This site on the Gaiavirus minor tail protein poses a mixed chemical problem. Hydrophobic side chains lie beside acidic and basic ones, across strands, helices and loops, so a binder must cover the greasy patches while leaving polar groups with partners or water.

The target sequence is: MRTRTLEVIAPITPDMEVDVLRWLNRESFEIMAEDRGLMVIDYIETELDPKTISRESRELMPDARWVEFKVVCKYQPEIEELLNQHLGRQDD

The starting binder, a nanobody, is: QVQLVESGGGLVQAGGSLRLSCTASGYNVDINLMAWYRQAPGKERELVAAIDSGEHTDYADSVKGRFTISRDNTKNTVSLQMDSLKPEDTAVYYCNAQVLNRKYFIFLRFWGQGTQVTVSS

Predicted complex (target, then binder):
Amino acid sequence: MRTRTLEVIAPITPDMEVDVLRWLNRESFEIMAEDRGLMVIDYIETELDPKTISRESRELMPDARWVEFKVVCKYQPEIEELLNQHLGRQDD
Amino acid sequence: QVQLVESGGGLVQAGGSLRLSCTASGYNVDINLMAWYRQAPGKERELVAAIDSGEHTDYADSVKGRFTISRDNTKNTVSLQMDSLKPEDTAVYYCNAQVLNRKYFIFLRFWGQGTQVTVSS
């Protein structure tokens, strides 16, 4: 078994918080991961320092808090090549 | 696929200089921000410098005036010029990129493997 961490950053404004967290949560990531042969073993939400967000993005959404979702996954070694080929394209 | 390749680490005496380089590979990748982080043994990974697509820069207070981040958008390359190096700069330096997904308006973070910088007194 190998381990990989998916790190997703999303803006969360007060008026959209319920809607964003309905699809950005541990259960949702577990469903998406399972479809790709990954097992979620840890899940961490962290609010980010504004210095780590581009100025353009902060100006576009000035009332957002910026949250990183770290999703730690285990997977079988034989899918490593497939994950590497699709990760940049399949994360849209 | 987004991949980050770092170079330029090494051993240097205090007062010396190093230049780190990191290239992000991938066509049609919207790289919103590139950054350098570092992690010394027993410490948390910390931001060193960041530069966004509009070339706005941010620096940790401990490196201001000594380190300079720059970006070549045509090659998706970020560089960190490190001058007046001190033993406390010793760490593994990690390249970081934040890639915008325009469909969902989220960012994916990608990390390099890290390059060791060791500053001897």

Every structure and effect on binding described here comes from computation, not experiment. Numbering is sequential along each chain, without an antibody scheme. Each step edits the best binder so far, called the template, and is compared with it.

## Step 1: Position 98

Binder Gln98, in CDR3, touches target Ile9 and hydrogen-bonds to the Thr52 backbone. Is glutamine 98 to aspartate affinity-enhancing, affinity-reducing or neutral?

Prediction: Strongly affinity-enhancing, and this becomes the template. Asp98 only grazes those residues, but binder Tyr27 now meets target Arg89, and binder Asn28 pairs backbones with target Gln90. The benefit is probably indirect, through better seating of CDR1.

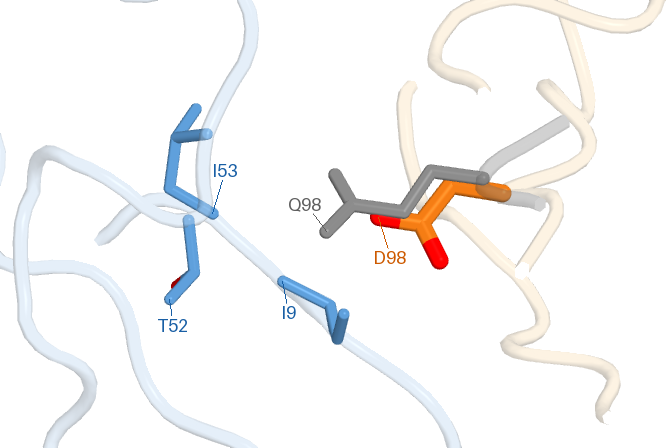
Glutamine 98 (gray, old) to aspartate (orange, new), with target Ile9, Thr52 and Ile53 (blue). Here and below, any dashes link polar atoms that lie close in one sampled model; the text counts only contacts that most of the models share.

## Step 2: Position 109

Binder Arg109 lies against target Ile9 and hydrogen-bonds to the Glu7 and Thr52 backbones. What does arginine 109 to glutamine do to affinity?

Prediction: It lowers it sharply. No reliable bound arrangement emerges, suggesting that arginine's reach or charge helps anchor CDR3.

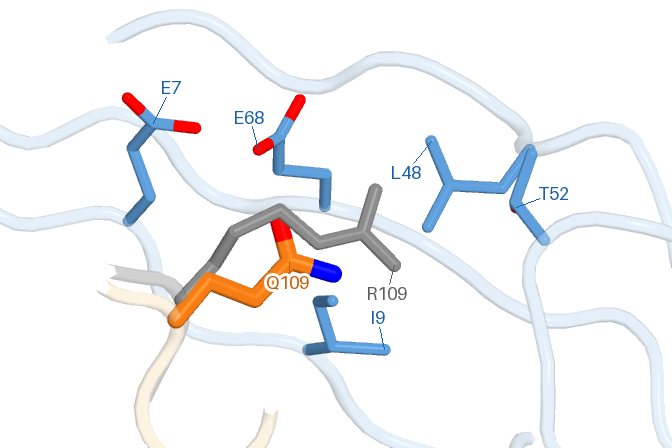
Arginine 109 to glutamine, overlaid on the template's pose, near target Glu7, Ile9 and Thr52.

## Step 3: Position 28

Binder Asn28 rests against target Gln90, their backbones hydrogen-bonded. Is asparagine 28 to leucine beneficial for engagement?

Prediction: No, it is highly detrimental. Leu28 keeps no lasting contact, perhaps because leucine disfavours the backbone shape that the bond requires.

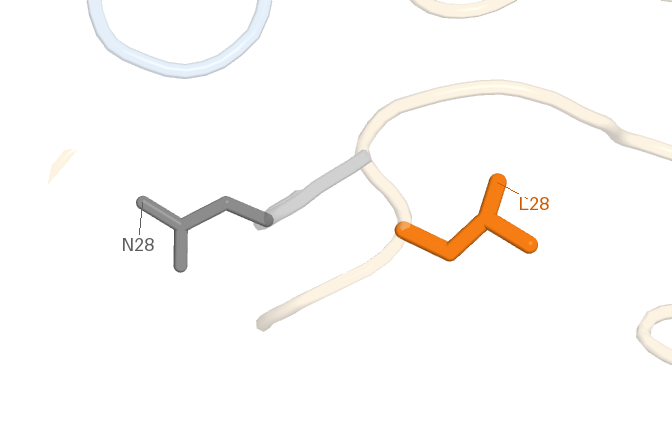
Asparagine 28 to leucine, with the template overlaid on the new pose.

## Step 4: Position 109

Binder Arg109 links target Glu7 and Ile9, on a strand, with loop residue Thr52. Does arginine 109 to phenylalanine favour or disfavour binding?

Prediction: It strongly disfavours binding. The binder's placement becomes uncertain, plausibly because the ring cannot donate hydrogen bonds as arginine does.

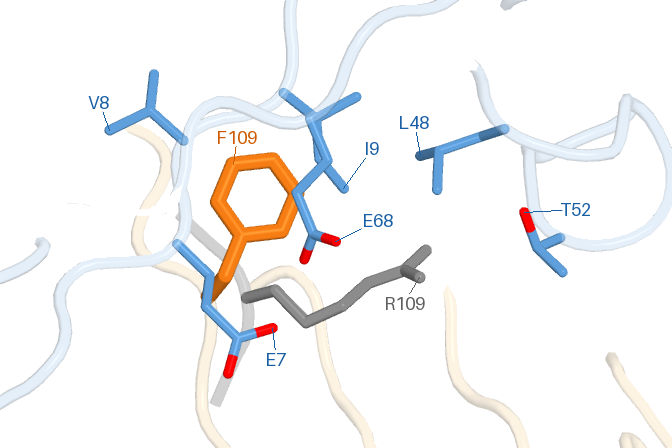
Arginine 109 to phenylalanine, overlaid on the template's pose, near target Glu7, Ile9 and Thr52.

## Step 5: Position 30

Binder Asp30, in CDR1, only brushes target Gln90. How does aspartate 30 to lysine affect the thermodynamic favourability of binding?

Prediction: It drops steeply. Lys30 finds no stable partner, and binder Leu33 leaves target Ile53. Charge reversal may matter, but the local contacts do not explain so large a loss.

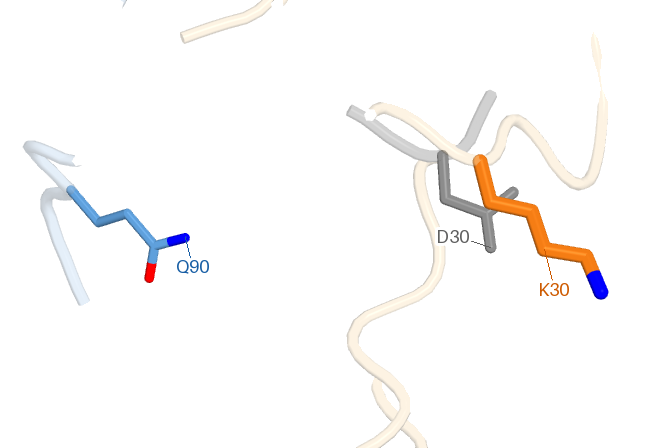
Aspartate 30 to lysine, beside target Gln90.

## Step 6: Positions 98 and 105

In CDR3, Asp98 grazes target Ile9 and Thr52, while binder Phe105 nestles against target Pro11, Leu60 and Met61. How would you categorise aspartate 98 to valine with phenylalanine 105 to isoleucine?

Prediction: Strongly affinity-reducing. No dependable complex is modelled. Isoleucine may cover the hydrophobic patch poorly, though neither edit is isolated.

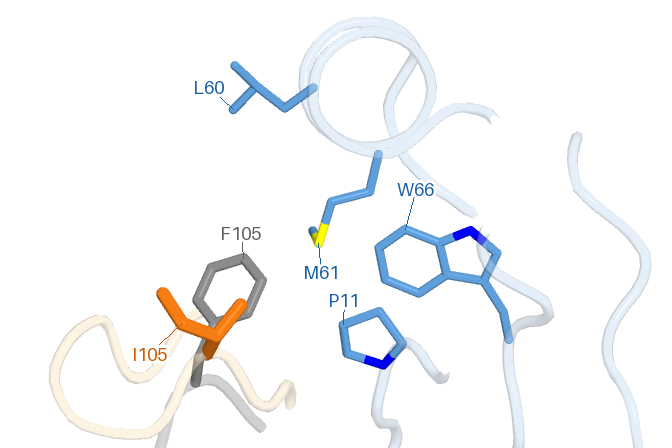
Phenylalanine 105 to isoleucine, among target Pro11, Leu60, Met61 and Trp66.

## Step 7: Positions 29 and 108

Binder Val29 touches target Arg89, and binder Leu108 touches target Val8. What do valine 29 to threonine and leucine 108 to aspartate do to affinity?

Prediction: They lower it greatly. Thr29 disengages, and Asp108 only skims target Glu7 and Val8. Both edits add polarity where nonpolar groups made contact, so either could be responsible.

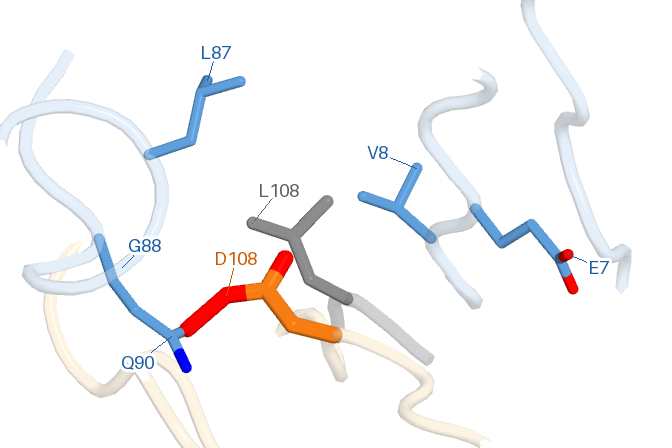
Leucine 108 to aspartate, near target Glu7, Val8 and Leu87.

## Step 8: Positions 29 and 102

Binder Val29 meets target Arg89, and the backbone of binder Arg102 hydrogen-bonds to target Gln90. Is valine 29 to glutamine with arginine 102 to histidine beneficial?

Prediction: No, it is detrimental. Gln29 holds no steady contact and His102 scarcely reaches Gln90, suggesting that the pair loosens the grip on the target's C-terminal loop.

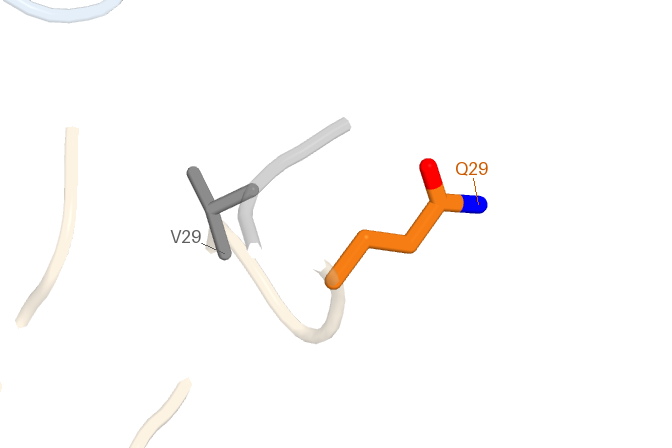
Valine 29 to glutamine, with the template overlaid on the new pose.

## Step 9: Position 27

Binder Tyr27, in CDR1, leans on target Arg89. Does tyrosine 27 to valine favour or disfavour binding?

Prediction: It heavily disfavours binding. That contact disappears, along with binder Asn28's bond to target Gln90. Valine probably lacks the reach and broad face that an aromatic ring offers arginine.

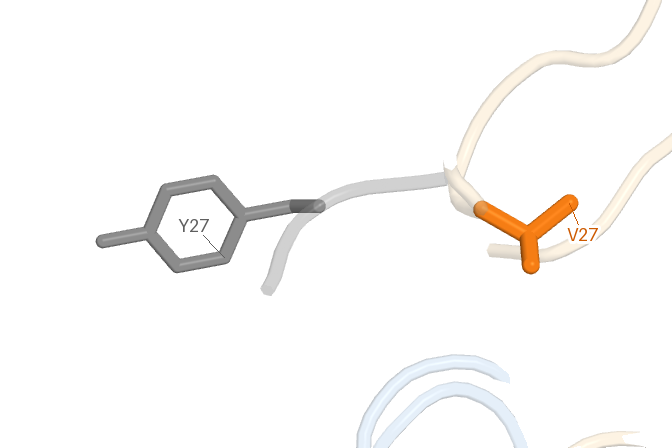
Tyrosine 27 to valine, with the template overlaid on the new pose.

## Step 10: Position 58

Binder Asp58, in CDR2, forms a salt bridge with target Arg58. How does aspartate 58 to tryptophan affect the favourability of binding?

Prediction: It goes down. Trp58 lies against target Lys51, which apparently cannot repay the loss of the charge pair and of CDR1 contacts.

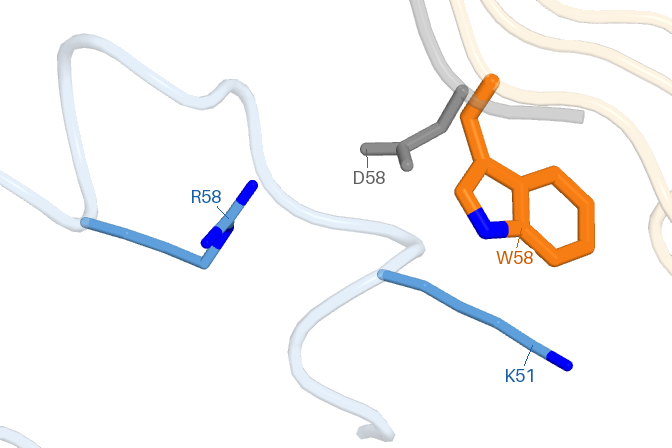
Aspartate 58 to tryptophan, beside target Lys51 and Arg58.

## Step 11: Positions 32 and 56

Binder Asn32 hydrogen-bonds to target Ser54, and binder His56 touches target Arg55. How would you categorise asparagine 32 to tyrosine with histidine 56 to glutamate?

Prediction: Strongly affinity-reducing. Tyr32 reaches target Glu56 and Ser57, and binder Glu56 forms a salt bridge with target Arg55. Yet contacts with target Lys51, Ile53 and Gln90 are lost, so the local gains may shift the wider interface.

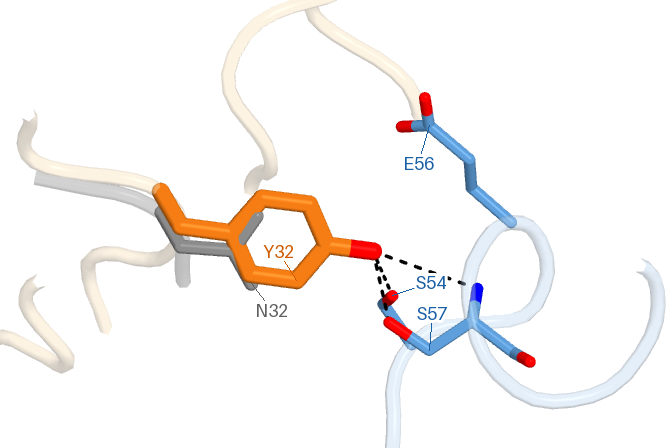
Asparagine 32 to tyrosine, near target Ser54, Glu56 and Ser57.

## Step 12: Position 52

Binder Asp52, in CDR2, touches target Ser54 and hydrogen-bonds to the Arg55 and Glu56 backbones. What does aspartate 52 to proline do to affinity?

Prediction: It lowers it sharply. Pro52 merely grazes target Lys51 and Ser54. Aspartate likely accepts bonds from exposed backbone amides at the start of the target helix, which proline's ring cannot do.

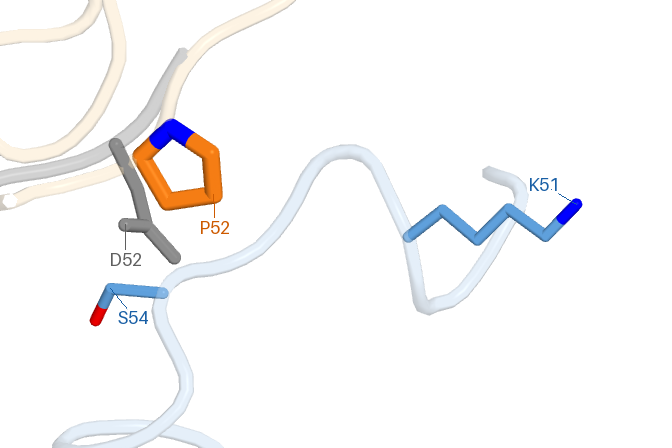
Aspartate 52 to proline, with the template overlaid on the new pose, near target Lys51 and Ser54.

## Step 13: Position 109

Binder Arg109 contacts hydrophobic target Ile9 as well as Glu7 and Thr52. Can arginine 109 to leucine be regarded as beneficial?

Prediction: No, it is severely detrimental. The binder cannot be placed with confidence, suggesting that hydrophobic bulk alone is insufficient here.

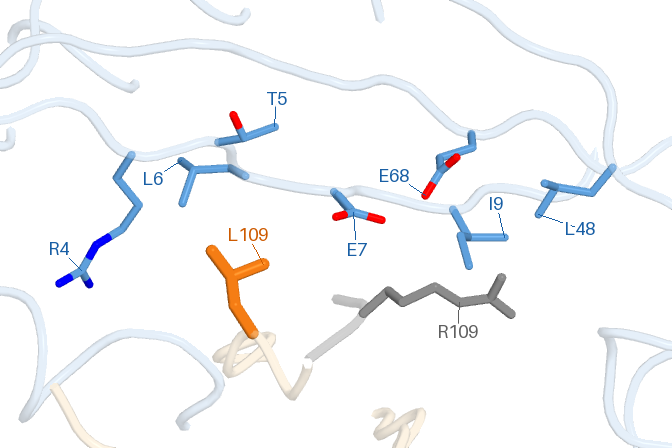
Arginine 109 to leucine, overlaid on the template's pose, near target Glu7, Ile9 and Glu68.

## Step 14: Position 101

Binder Asn101, in CDR3, brushes target Arg89, Gln90 and Asp92. Does asparagine 101 to arginine favour or disfavour binding?

Prediction: It disfavours binding. Arg101 hydrogen-bonds to the backbone of target Leu87, but CDR1 loses contacts with target Arg89 and Gln90. The longer side chain may displace that target loop.

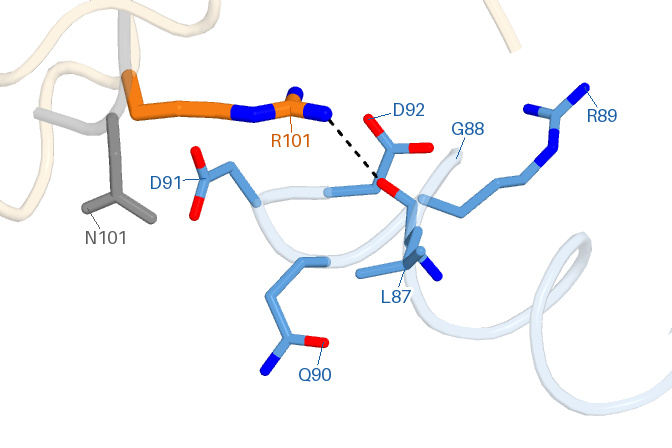
Asparagine 101 to arginine, beside target Leu87 through Asp92.

## Step 15: Positions 98 and 105

Binder Asp98 skims target Ile9 and Thr52, and binder Phe105 covers target Pro11, Leu60 and Met61. How do aspartate 98 to valine and phenylalanine 105 to tyrosine affect the favourability of binding?

Prediction: It falls greatly. Val98 settles against Ile9, but Tyr105 retains only a light touch on Leu60. The hydroxyl may suit this patch poorly, although Val98, shared with step 6, could explain both losses.

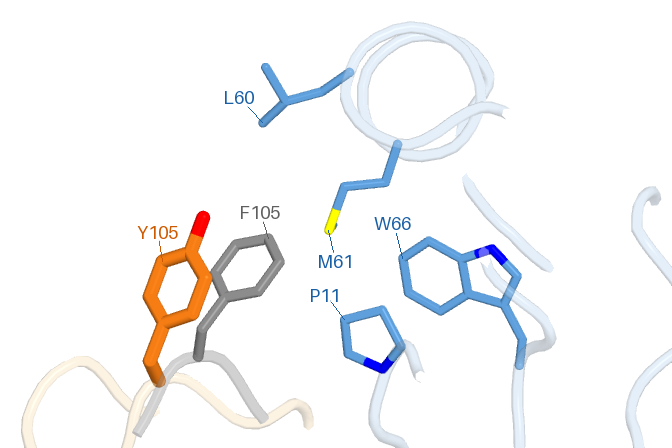
Phenylalanine 105 to tyrosine, among target Pro11, Leu60, Met61 and Trp66.

## Step 16: Positions 28 and 32

Binder Asn28 pairs backbones with target Gln90, and binder Asn32 hydrogen-bonds to target Ser54. How would you categorise asparagine 28 to glycine with asparagine 32 to aspartate?

Prediction: Affinity-enhancing, and both edits join the template. Both bonds persist, while binder Val29 gains target Gly88 and binder Leu33 gains target Thr52. Glycine may ease the turn, or aspartate may accept serine's hydrogen bond better; their contributions cannot be separated.

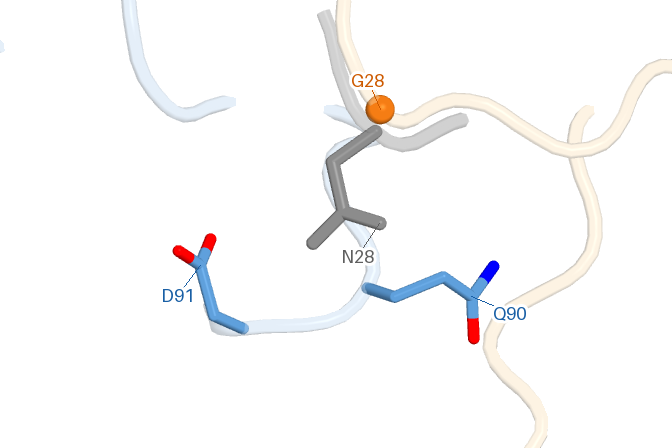
Asparagine 28 to glycine, beside target Gln90 and Asp91.

## Step 17: Position 109

Binder Arg109 still engages target Glu7, Ile9 and Thr52. What does arginine 109 to asparagine do to affinity?

Prediction: It lowers it greatly. Asn109 keeps the Glu7 backbone bond and the Ile9 contact but loses Thr52. As with glutamine, phenylalanine and leucine, the missing feature is probably a long side chain with a positive, hydrogen-bonding tip.

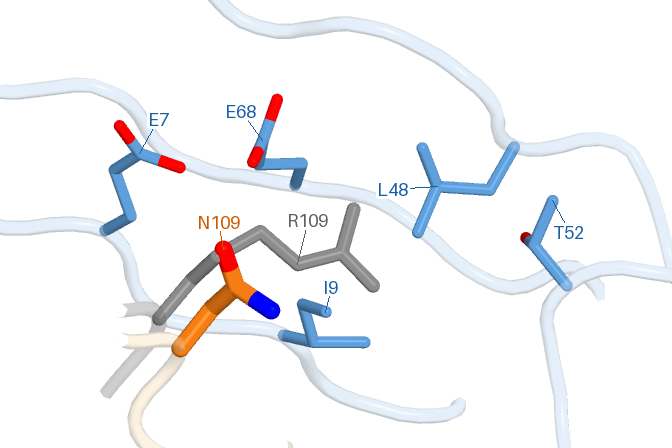
Arginine 109 to asparagine, near target Glu7, Ile9 and Thr52.

## Step 18: Positions 28 and 107

Binder Gly28 bonds to target Gln90, while binder Phe107 pairs backbones with target Ile9 and presses against it and Trp66. Is glycine 28 to histidine with phenylalanine 107 to methionine beneficial?

Prediction: No, it is detrimental. Met107 preserves those contacts, whereas His28 disengages, as Leu28 did. This hints that position 28 needs a shape accessible to glycine and asparagine, though methionine may also contribute.

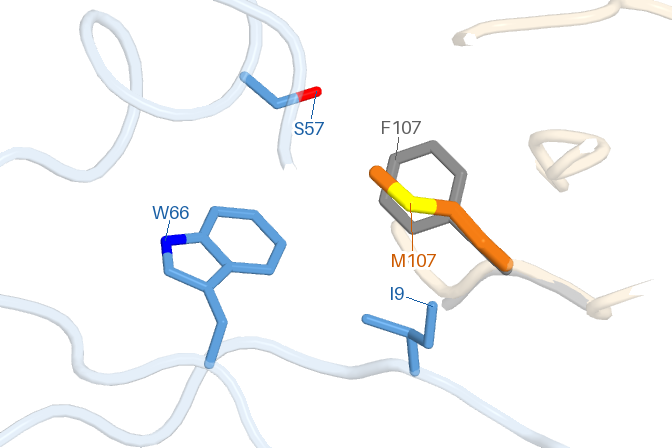
Phenylalanine 107 to methionine, near target Ile9, Ser57 and Trp66.

## Step 19: Position 110

Binder Phe110, in CDR3, rests on target Leu87 and Gly88. Does phenylalanine 110 to leucine favour or disfavour binding?

Prediction: It disfavours binding. Leu110 makes no lasting contact, and CDR1 loses contacts with target Gly88, Arg89 and Gln90. The ring may hold that target loop in place for CDR1.

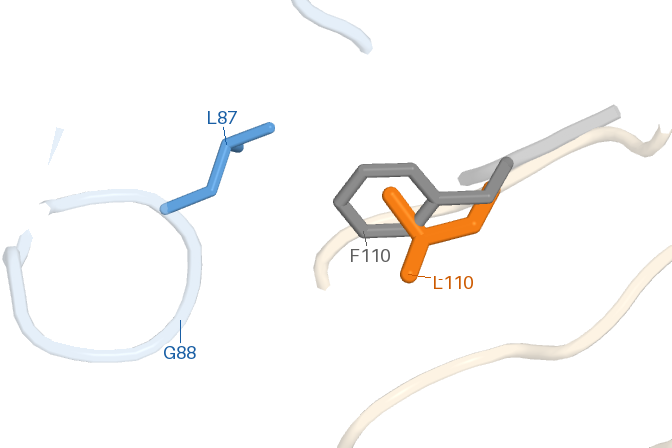
Phenylalanine 110 to leucine, beside target Leu87 and Gly88.

## What the target asks of a binder

The best design comes from step 16 and is predicted to bind far better than the start. It carries glutamine 98 to aspartate, asparagine 28 to glycine and asparagine 32 to aspartate.

Its sequence is: QVQLVESGGGLVQAGGSLRLSCTASGYGVDIDLMAWYRQAPGKERELVAAIDSGEHTDYADSVKGRFTISRDNTKNTVSLQMDSLKPEDTAVYYCNADVLNRKYFIFLRFWGQGTQVTVSS

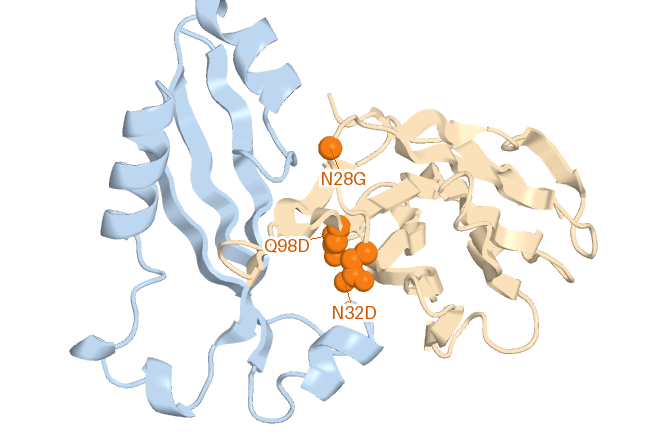
The final complex, with the target pale blue, the binder pale orange and side chains changed from the start as orange spheres.

The predictions favour a CDR3 whose backbone pairs with target Glu7 and Ile9 through binder positions 109 and 107. They favour arginine at 109, aspartate at 98 and phenylalanine at 110. Binder Phe105, Phe107 and Leu108 cover hydrophobic surface, although they are edited only in pairs of changes.

In CDR1, the models prefer aromatic Tyr27, Gly28 together with Asp32, and probably nonpolar Val29, holding target Gly88 to Gln90 and Ser54. In CDR2, they prefer short acidic side chains: Asp52 at the start of the target helix and Asp58 opposite target Arg58.

The predictions argue against replacing binder Arg109, reversing the charge at 30, or placing leucine at 28 or arginine at 101. They also disfavour gaining a local contact at the expense of the hold on the target's C-terminal loop, which often slips even after edits in another CDR.